The target was a bacterial Ig-like domain-containing protein from Pseudomonas.

Target sequence: MVTSQGDDNMATSTQELKAPKIDEPSEGARVENQVRFKGAGVPGATVQITKVEDQHLVLTTLVLADGTWAGTANENLEGLITVSAFQTLNQNTSPASPHRKFTVK

Starting antibody Fv, numbered sequentially along each chain: VH: EVQLVESGGGLVQPGGSLRLSCAASGLTLSKYAMSWVRQAPGKGLEWVSVFLTSGATVNADSVKGRFTISRDNSKNTLYLQMNSLRAEDTAVYYCARFSYSESGGVWGQGTTVTVSS VL: DIQMTQSPSSLSASVGDRVTITCRASQSIGDYLNWYQQKPGKAPKLLIYAASKLQSGVPSRFSGSGSGTDFTLTISSLQPEDFAIYYCQEMSSEYFRVTFGPGTKVDIK

Predicted complex (target, then binder):
């Protein structure tokens, strides 16, 4: 019996869960600290937003029953920022969202 | 100064197991996606596994089912549990945080795993 | 899955030569490509990030260009310390996978 039991953290074995959507900041926006994020996802999932430049966690938040999520970056950001988001539900991890670029003044 | 220090390499027989450690200083591992990369003697770099900020993991197909990446936040240490080792797993193993920016990436010095009868 | 190729696999060059190394991705990766230099017994060293941006402390004789699927690392005037293996790396996968190119060995001739 050689079934891979450790892969129930499902980023590697199924891709049924869709990437969350980032609605704010909008592409190319200029914003101030503290940066607020908003978007959509699967109710009950945990959304994480990471800074692509250094793989840094920026925000962890929960998708509400209406399919929306929101939160404030866990630290001040500076300059041109690229983020991506993914969500996790029931040990399944979605693909990463398209990159979102914005500038922090 | 940010440092990653790998340890736990050594000589092991085929079918055996080893656990590699990567101790971080100057960098809080729980804030970053962290990877293992290996390099067989005379060969190129091969990405092995990533531990995502969520705790989820992704493994390369060549090690899927045999290797498990994990992290202990209280010790600020990343691990690679390697089971069912094969001769082709012989390599220097690096832990790394990749970068797509001026801040640069962070790589350890590597630890050597030799799988031989 | 993204496949990365490099050309040439090896080359021999003299100090002072202009050296060009190419990397090709099997699908568009935008500018999400790094170039590394690796010397024997050492970890890889980042040279170029975001396809064309020079890492701090890297000599200006190194440059990168390209986007999408085709990328080039150029050394404008090869120096003795540049004899090494060069790898490209993509970081574009929505499935969190990372792929290195197979490497290009630059030898003295």

All structures and effects described here were computed rather than measured, and real binding may differ.

## Variant 1: VH 52, VL 95 and 96

VH leucine 52 was changed to phenylalanine, VL tyrosine 95 to aspartate and VL phenylalanine 96 to isoleucine. The leucine had grazed target Phe86 and Thr93; both aromatics had rested against target Pro95, the phenylalanine also against Phe86 and Ala96. The variant was predicted to bind far worse and had no reliable pose. Removing two rings from a nonpolar patch may have contributed.

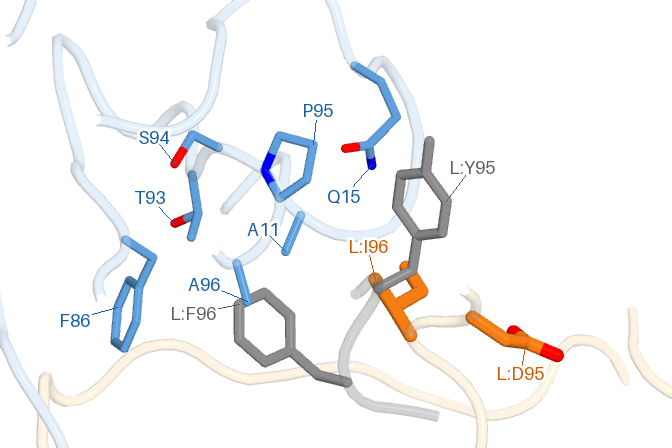
VL phenylalanine 96 to isoleucine and tyrosine 95 to aspartate, laid onto the starting pose (old side chains gray, new orange), near target Phe86, Pro95 and Ala96 (blue). Throughout, dashed lines are the polar contacts of just the one model drawn; the description keeps to bonds found in a majority of the models.

## Variant 2: VH 56

VH alanine 56, which lightly touched target Thr93, was changed to leucine. This was computed to be strongly unfavorable. No dependable complex emerged, perhaps because the position lacked room for a larger side chain.

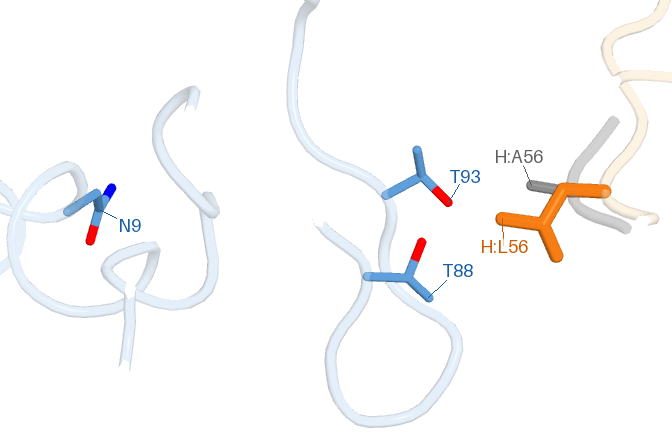
VH alanine 56 to leucine, near target Asn9, Thr88 and Thr93.

## Variant 3: VH 33, 52 and 56

In VH, alanine 33 went to serine, leucine 52 to lysine and alanine 56 to arginine. The first had shared a backbone hydrogen bond with target Gln55, while the others skimmed the target's Phe86 and Thr93 patch. Predicted binding was much worse, with no credible pose. Two long, charged side chains may have suited that patch poorly.

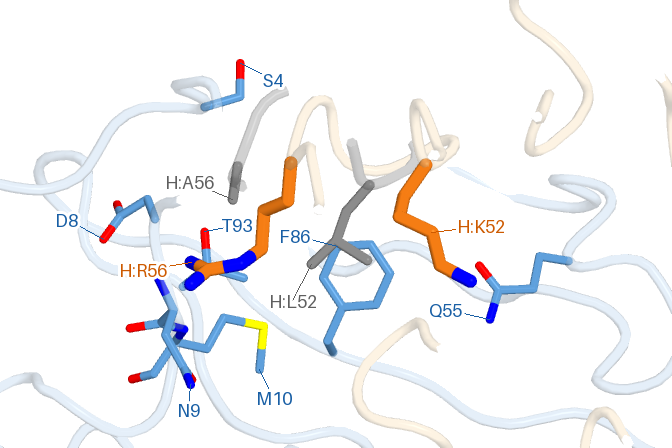
VH alanine 56 to arginine and leucine 52 to lysine, near target Phe86 and Thr93.

## Variant 4: VH 56, VL 32 and 95

This variant took VH alanine 56 to serine, VL tyrosine 32 to phenylalanine and VL tyrosine 95 to aspartate. Their target partners had been Thr93, His99 and Pro95 respectively, with a hydrogen bond to His99. The combination was computed to be highly unfavorable and could not be placed reliably. Aspartate at VL 95, shared with variant 1, was one suspect.

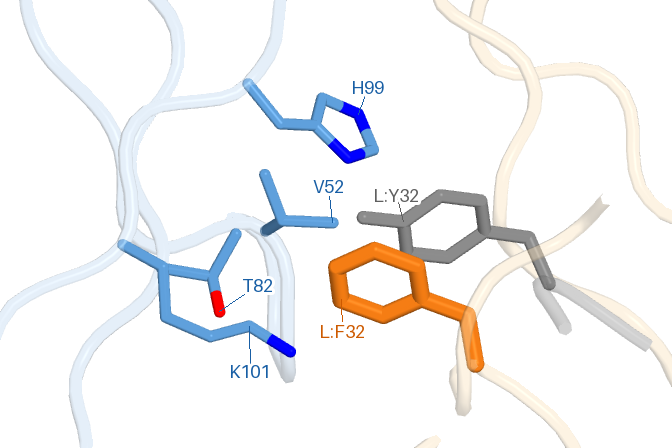
VL tyrosine 32 to phenylalanine, near target Val52 and His99.

## Variant 5: VL 94

VL glutamate 94 was changed to lysine. It had lain against target Pro95 and shared a backbone hydrogen bond with Ala96. The variant was predicted to bind better and replaced the starting design as the incumbent. Lysine kept both contacts and added packing against target Ala96, so its longer aliphatic stem may have helped, as may the reversed charge.

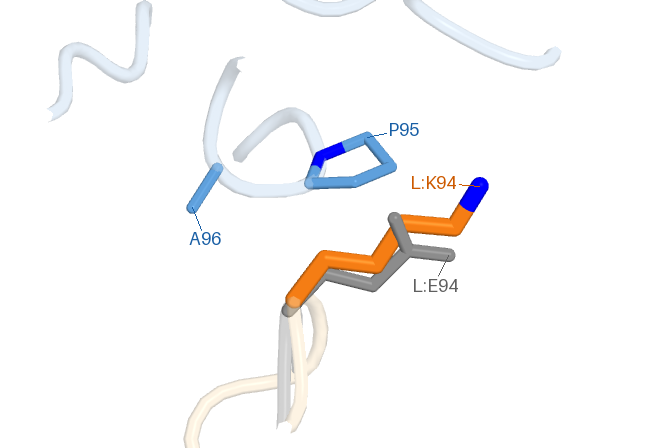
VL glutamate 94 to lysine, beside target Pro95 and Ala96.

## Variant 6: VL 32

VL tyrosine 32, which leaned on target Val52 and His99 and hydrogen-bonded to the latter, went to glutamate. The result was predicted to bind far worse than the incumbent. Glutamate scarcely reached either residue, and the pose shifted, breaking the backbone bond from VH Ala33 to target Gln55. A negative charge probably suited this partly nonpolar spot poorly.

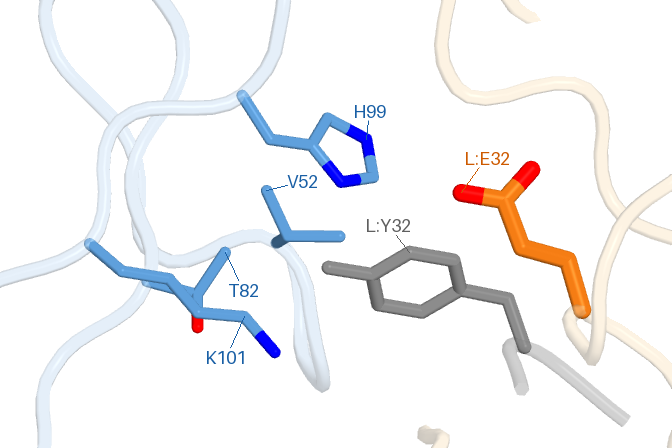
VL tyrosine 32 to glutamate, near target Val52 and His99.

## Variant 7: VH 32 and 98, VL 94

VH tyrosine 32 was changed to tryptophan, VH phenylalanine 98 to tyrosine and VL lysine 94 to tyrosine. On the target, the first had contacted Asp54 and His56, the second had brushed Asp54 and Gln55, and the third had engaged Pro95 and Ala96. The set was computed to be very unfavorable. VH Trp32 kept its partners and VH Tyr98 pressed against target Gln55, but the pose moved and both VL Tyr94 and Phe96 lacked packing on target Pro95, possibly outweighing any gain.

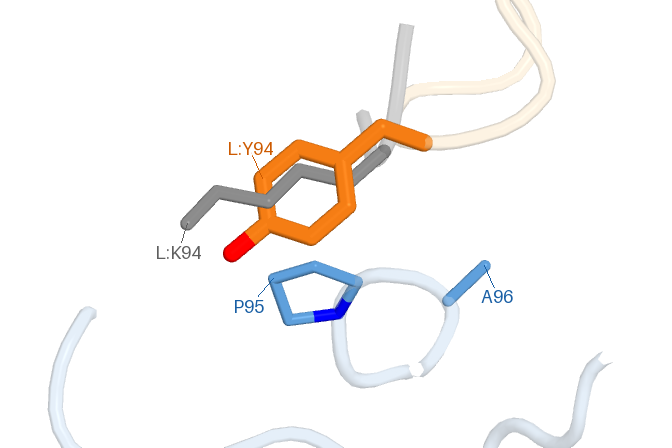
VL lysine 94 to tyrosine, beside target Pro95 and Ala96.

## Variant 8: VH 52 and 56, VL 32

The substitutions were VH leucine 52 to valine, VH alanine 56 to serine and VL tyrosine 32 to serine. In the incumbent, these sat against target Phe86, Thr93, and Val52 with His99, respectively. The variant was predicted to bind worse. VH Val52 still reached target Phe86 and VH Ser56 hydrogen-bonded to target Thr93, but VL Ser32 made no lasting contact, probably being too short.

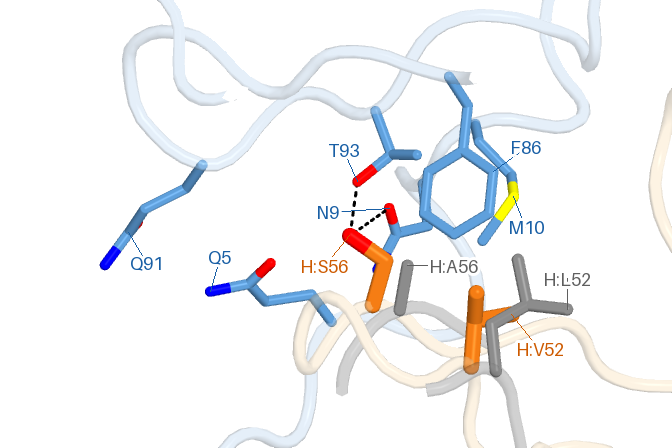
VH alanine 56 to serine and leucine 52 to valine, near target Phe86 and Thr93.

## Variant 9: VL 95

VL tyrosine 95, resting on target Pro95, was changed to isoleucine. This alone was computed to be strongly unfavorable. Isoleucine held no contact, and VL Lys94 also lost the proline. Aromatic faces stack well on proline rings, suggesting that shape mattered here beyond hydrophobicity, consistent with both earlier aspartate variants.

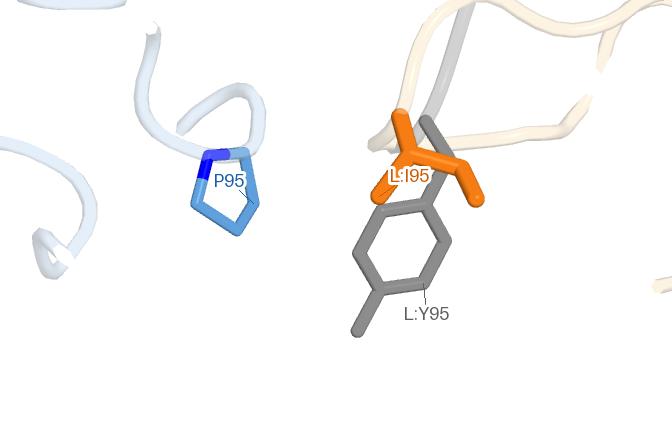
VL tyrosine 95 to isoleucine, beside target Pro95.

## Variant 10: VH 98, VL 91

VH phenylalanine 98 went to valine and VL methionine 91 to alanine. Both had only grazed target Gln55, the phenylalanine also Asp54. Binding was predicted to be much worse, and no trustworthy pose was found. Their bulk may have supported the binding loops despite their slight target contact.

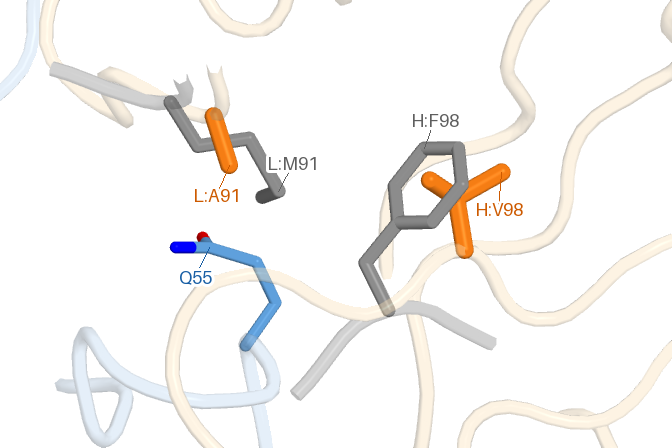
VH phenylalanine 98 to valine and VL methionine 91 to alanine, near target Gln55.

## Variant 11: VH 52, 99 and 100

In VH, leucine 52 was changed to alanine, serine 99 to proline and tyrosine 100 to phenylalanine. The leucine had contacted target Phe86, and the others had hydrogen-bonded to the backbone of target Glu53. The variant was predicted to bind far worse, with its placement uncertain. Proline lacks serine's hydroxyl and restricts the backbone, so it may have disrupted that pairing.

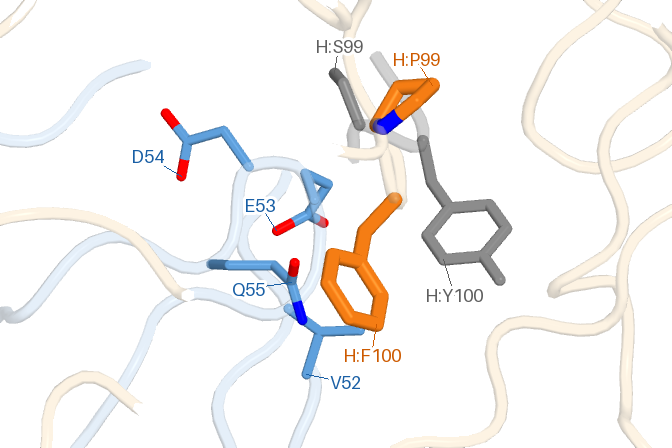
VH tyrosine 100 to phenylalanine and serine 99 to proline, laid onto the incumbent's pose near target Glu53 and Asp54.

## Variant 12: VH 57 and 98, VL 31

This variant took VH threonine 57 to serine, VH phenylalanine 98 to tryptophan and VL aspartate 31 to threonine. Only the phenylalanine had touched the target, faintly, at Asp54 and Gln55. The trio was computed to be favorable and joined VL Lys94 in the incumbent.

In a shifted pose, VH Trp98 packed against target Gln55, VH Ser57 shared a backbone hydrogen bond with target Asp7, and VL Thr31 stayed clear. VH Arg97 gained a salt bridge to target Asp54 and VL Ser93 a hydrogen bond to target His99, while VH Ala33 lost its backbone bond. The larger ring may have filled space better, though no substitution was tested alone.

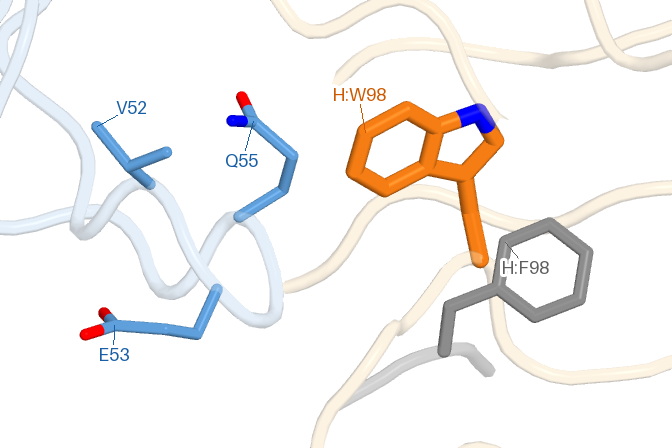
VH phenylalanine 98 to tryptophan, near target Val52, Glu53 and Gln55.

## Variant 13: VL 32

VL tyrosine 32, packed against and hydrogen-bonded to target His99, was changed to leucine. The variant was predicted to bind about equally, and the incumbent stayed. Leucine merely brushed that histidine, and the VH Arg97 salt bridge disappeared. The tyrosine's hydrogen bond thus seemed dispensable in this background, given a sizeable nonpolar replacement.

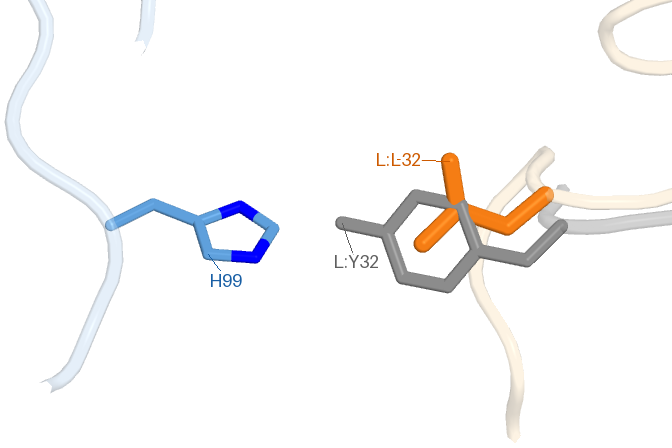
VL tyrosine 32 to leucine, beside target His99.

## Variant 14: VL 55

VL glutamine 55, which had no persistent target contact, went to alanine. The substitution was computed to be roughly neutral and was not kept. Alanine likewise stayed clear. Elsewhere, VH Arg71 and Asp72 reached the target's N-terminus while VH bonds to target Glu53 and Asp54 lapsed, changes with no evident link to this position.

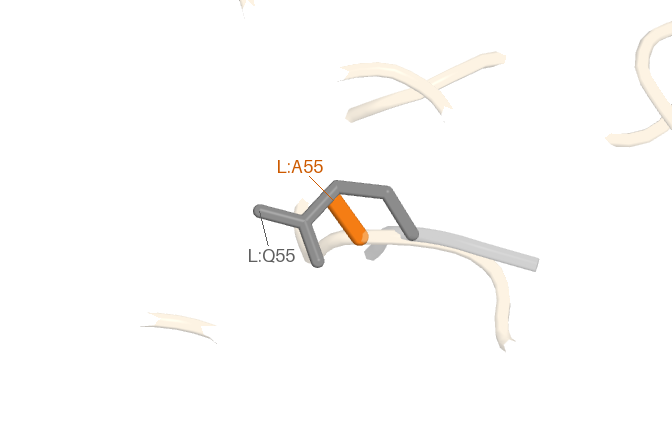
VL glutamine 55 to alanine, with no target residue close enough to show.

## Variant 15: VH 55 and 58, VL 32

VH glycine 55 was changed to tyrosine, VH valine 58 to phenylalanine and VL tyrosine 32 to leucine. The glycine had no regular partner, the valine skimmed target Asp8 and Met10, and the tyrosine engaged target His99. Predicted binding was far worse. The pose moved, and none of the new residues held contact. Since the leucine alone had been tolerated, added bulk in VH was the likelier cause.

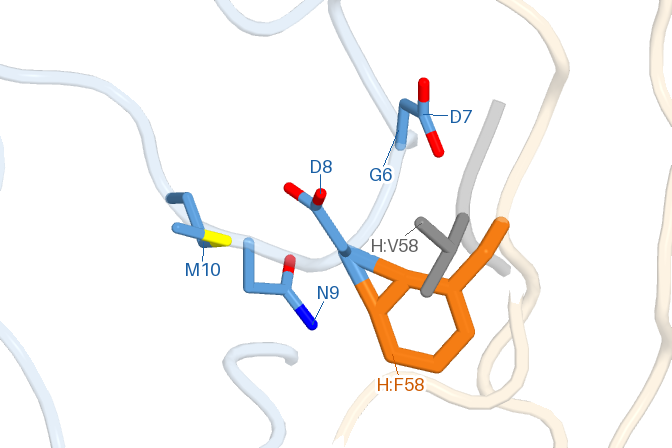
VH valine 58 to phenylalanine, near target Asp8 and Met10.

## Variant 16: VH 32

VH tyrosine 32, lying against target His56, went to phenylalanine. Computed binding hardly changed, and the incumbent remained. Phenylalanine preserved the contact, suggesting that the ring sufficed without its hydroxyl.

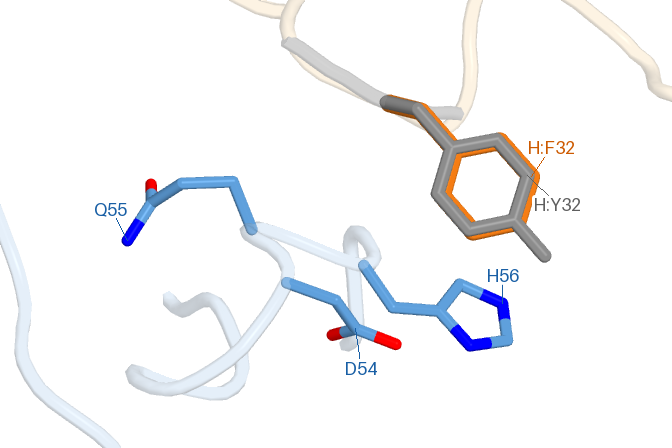
VH tyrosine 32 to phenylalanine, near target Asp54, Gln55 and His56.

## Variant 17: VH 57, VL 97

VH serine 57 was changed to aspartate and VL arginine 97 to lysine. The serine had shared a backbone bond with target Asp7; the arginine had no stable target partner. This variant was predicted to bind better and became the incumbent. Neither new residue held contact. As the pose shifted, VH Ser54 traded its hydrogen bond to target Gln48 for packing, VH Ala56 left target Thr93, and VL Phe96 left target Ala96. These contacts did not explain the gain.

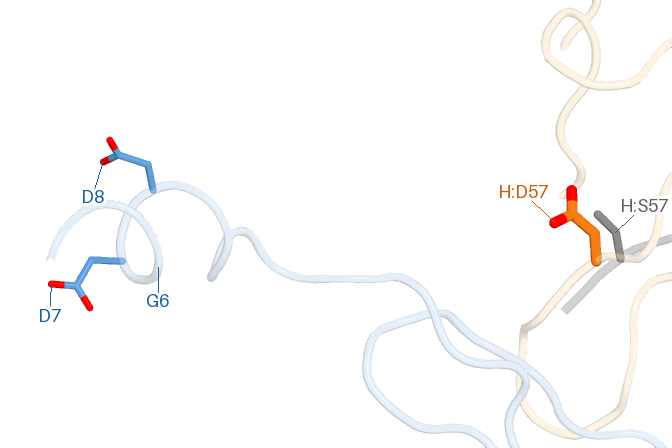
VH serine 57 to aspartate, near target Gly6, Asp7 and Asp8.

## Variant 18: VH 33 and 100, VL 93

VH alanine 33 went to lysine, VH tyrosine 100 to glycine and VL serine 93 to glutamate. They had contacted target Gln55, Glu53 and His99 respectively, the latter two with hydrogen bonds. The combination was computed to be highly unfavorable and yielded no convincing pose. Crowding by the longer side chains or a loop loosened by glycine could have been responsible.

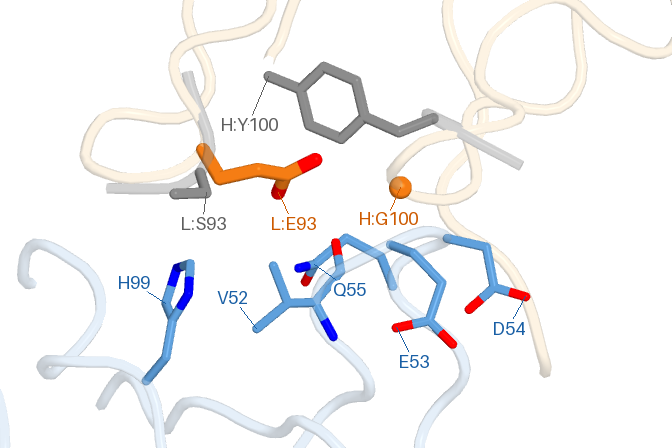
VH tyrosine 100 to glycine and VL serine 93 to glutamate, laid onto the incumbent's pose near target Glu53 and His99.

## What the predictions favored

Variant 17 was the best design, with a confidently modelled interface, and was predicted to bind far better than the start. It carried VH threonine 57 to aspartate and phenylalanine 98 to tryptophan, plus VL aspartate 31 to threonine, glutamate 94 to lysine and arginine 97 to lysine.

Final design: VH: EVQLVESGGGLVQPGGSLRLSCAASGLTLSKYAMSWVRQAPGKGLEWVSVFLTSGADVNADSVKGRFTISRDNSKNTLYLQMNSLRAEDTAVYYCARWSYSESGGVWGQGTTVTVSS VL: DIQMTQSPSSLSASVGDRVTITCRASQSIGTYLNWYQQKPGKAPKLLIYAASKLQSGVPSRFSGSGSGTDFTLTISSLQPEDFAIYYCQEMSSKYFKVTFGPGTKVDIK

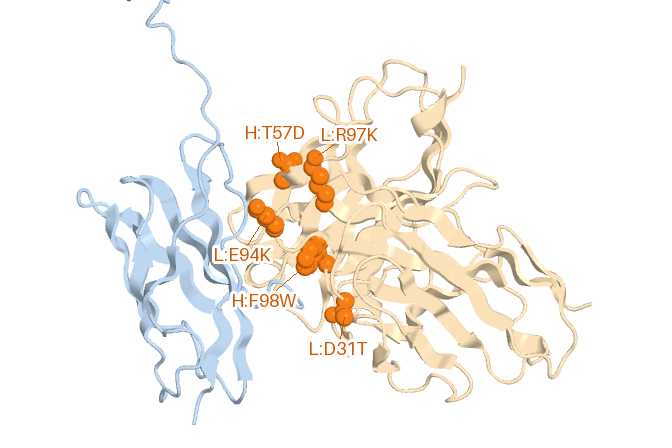
The final complex, with the target pale blue, the binder pale orange and side chains that differ from the start as orange spheres.

Along the target loop from Glu53 to Leu57, the predictions favored backbone hydrogen bonds from VH Lys31 and Tyr100, a positive VH Arg97 opposite Asp54, and an aromatic at VH 32 against His56. Tryptophan at VH 98 covered target Gln55, though it was favored only in combination. VH Leu52, Thr53 and Ser54 supplied nonpolar and small polar partners for target Phe86 and Gln48.

Around target Pro95, the clearest preferences were lysine at VL 94 and the tyrosine ring at VL 95, with VL Phe96 nearby on target Gln55 and Phe86. Target His99 was served by a small hydrogen-bonding VL Ser93 and by VL Tyr32, where leucine was tolerated.

Single substitutions argued against glutamate at VL 32, isoleucine at VL 95 and a residue as large as leucine at VH 56. Combinations argued, less certainly, against adding rings at VH 55 and 58, shrinking VH 98 and VL 91, or placing proline at VH 99 or glycine at VH 100.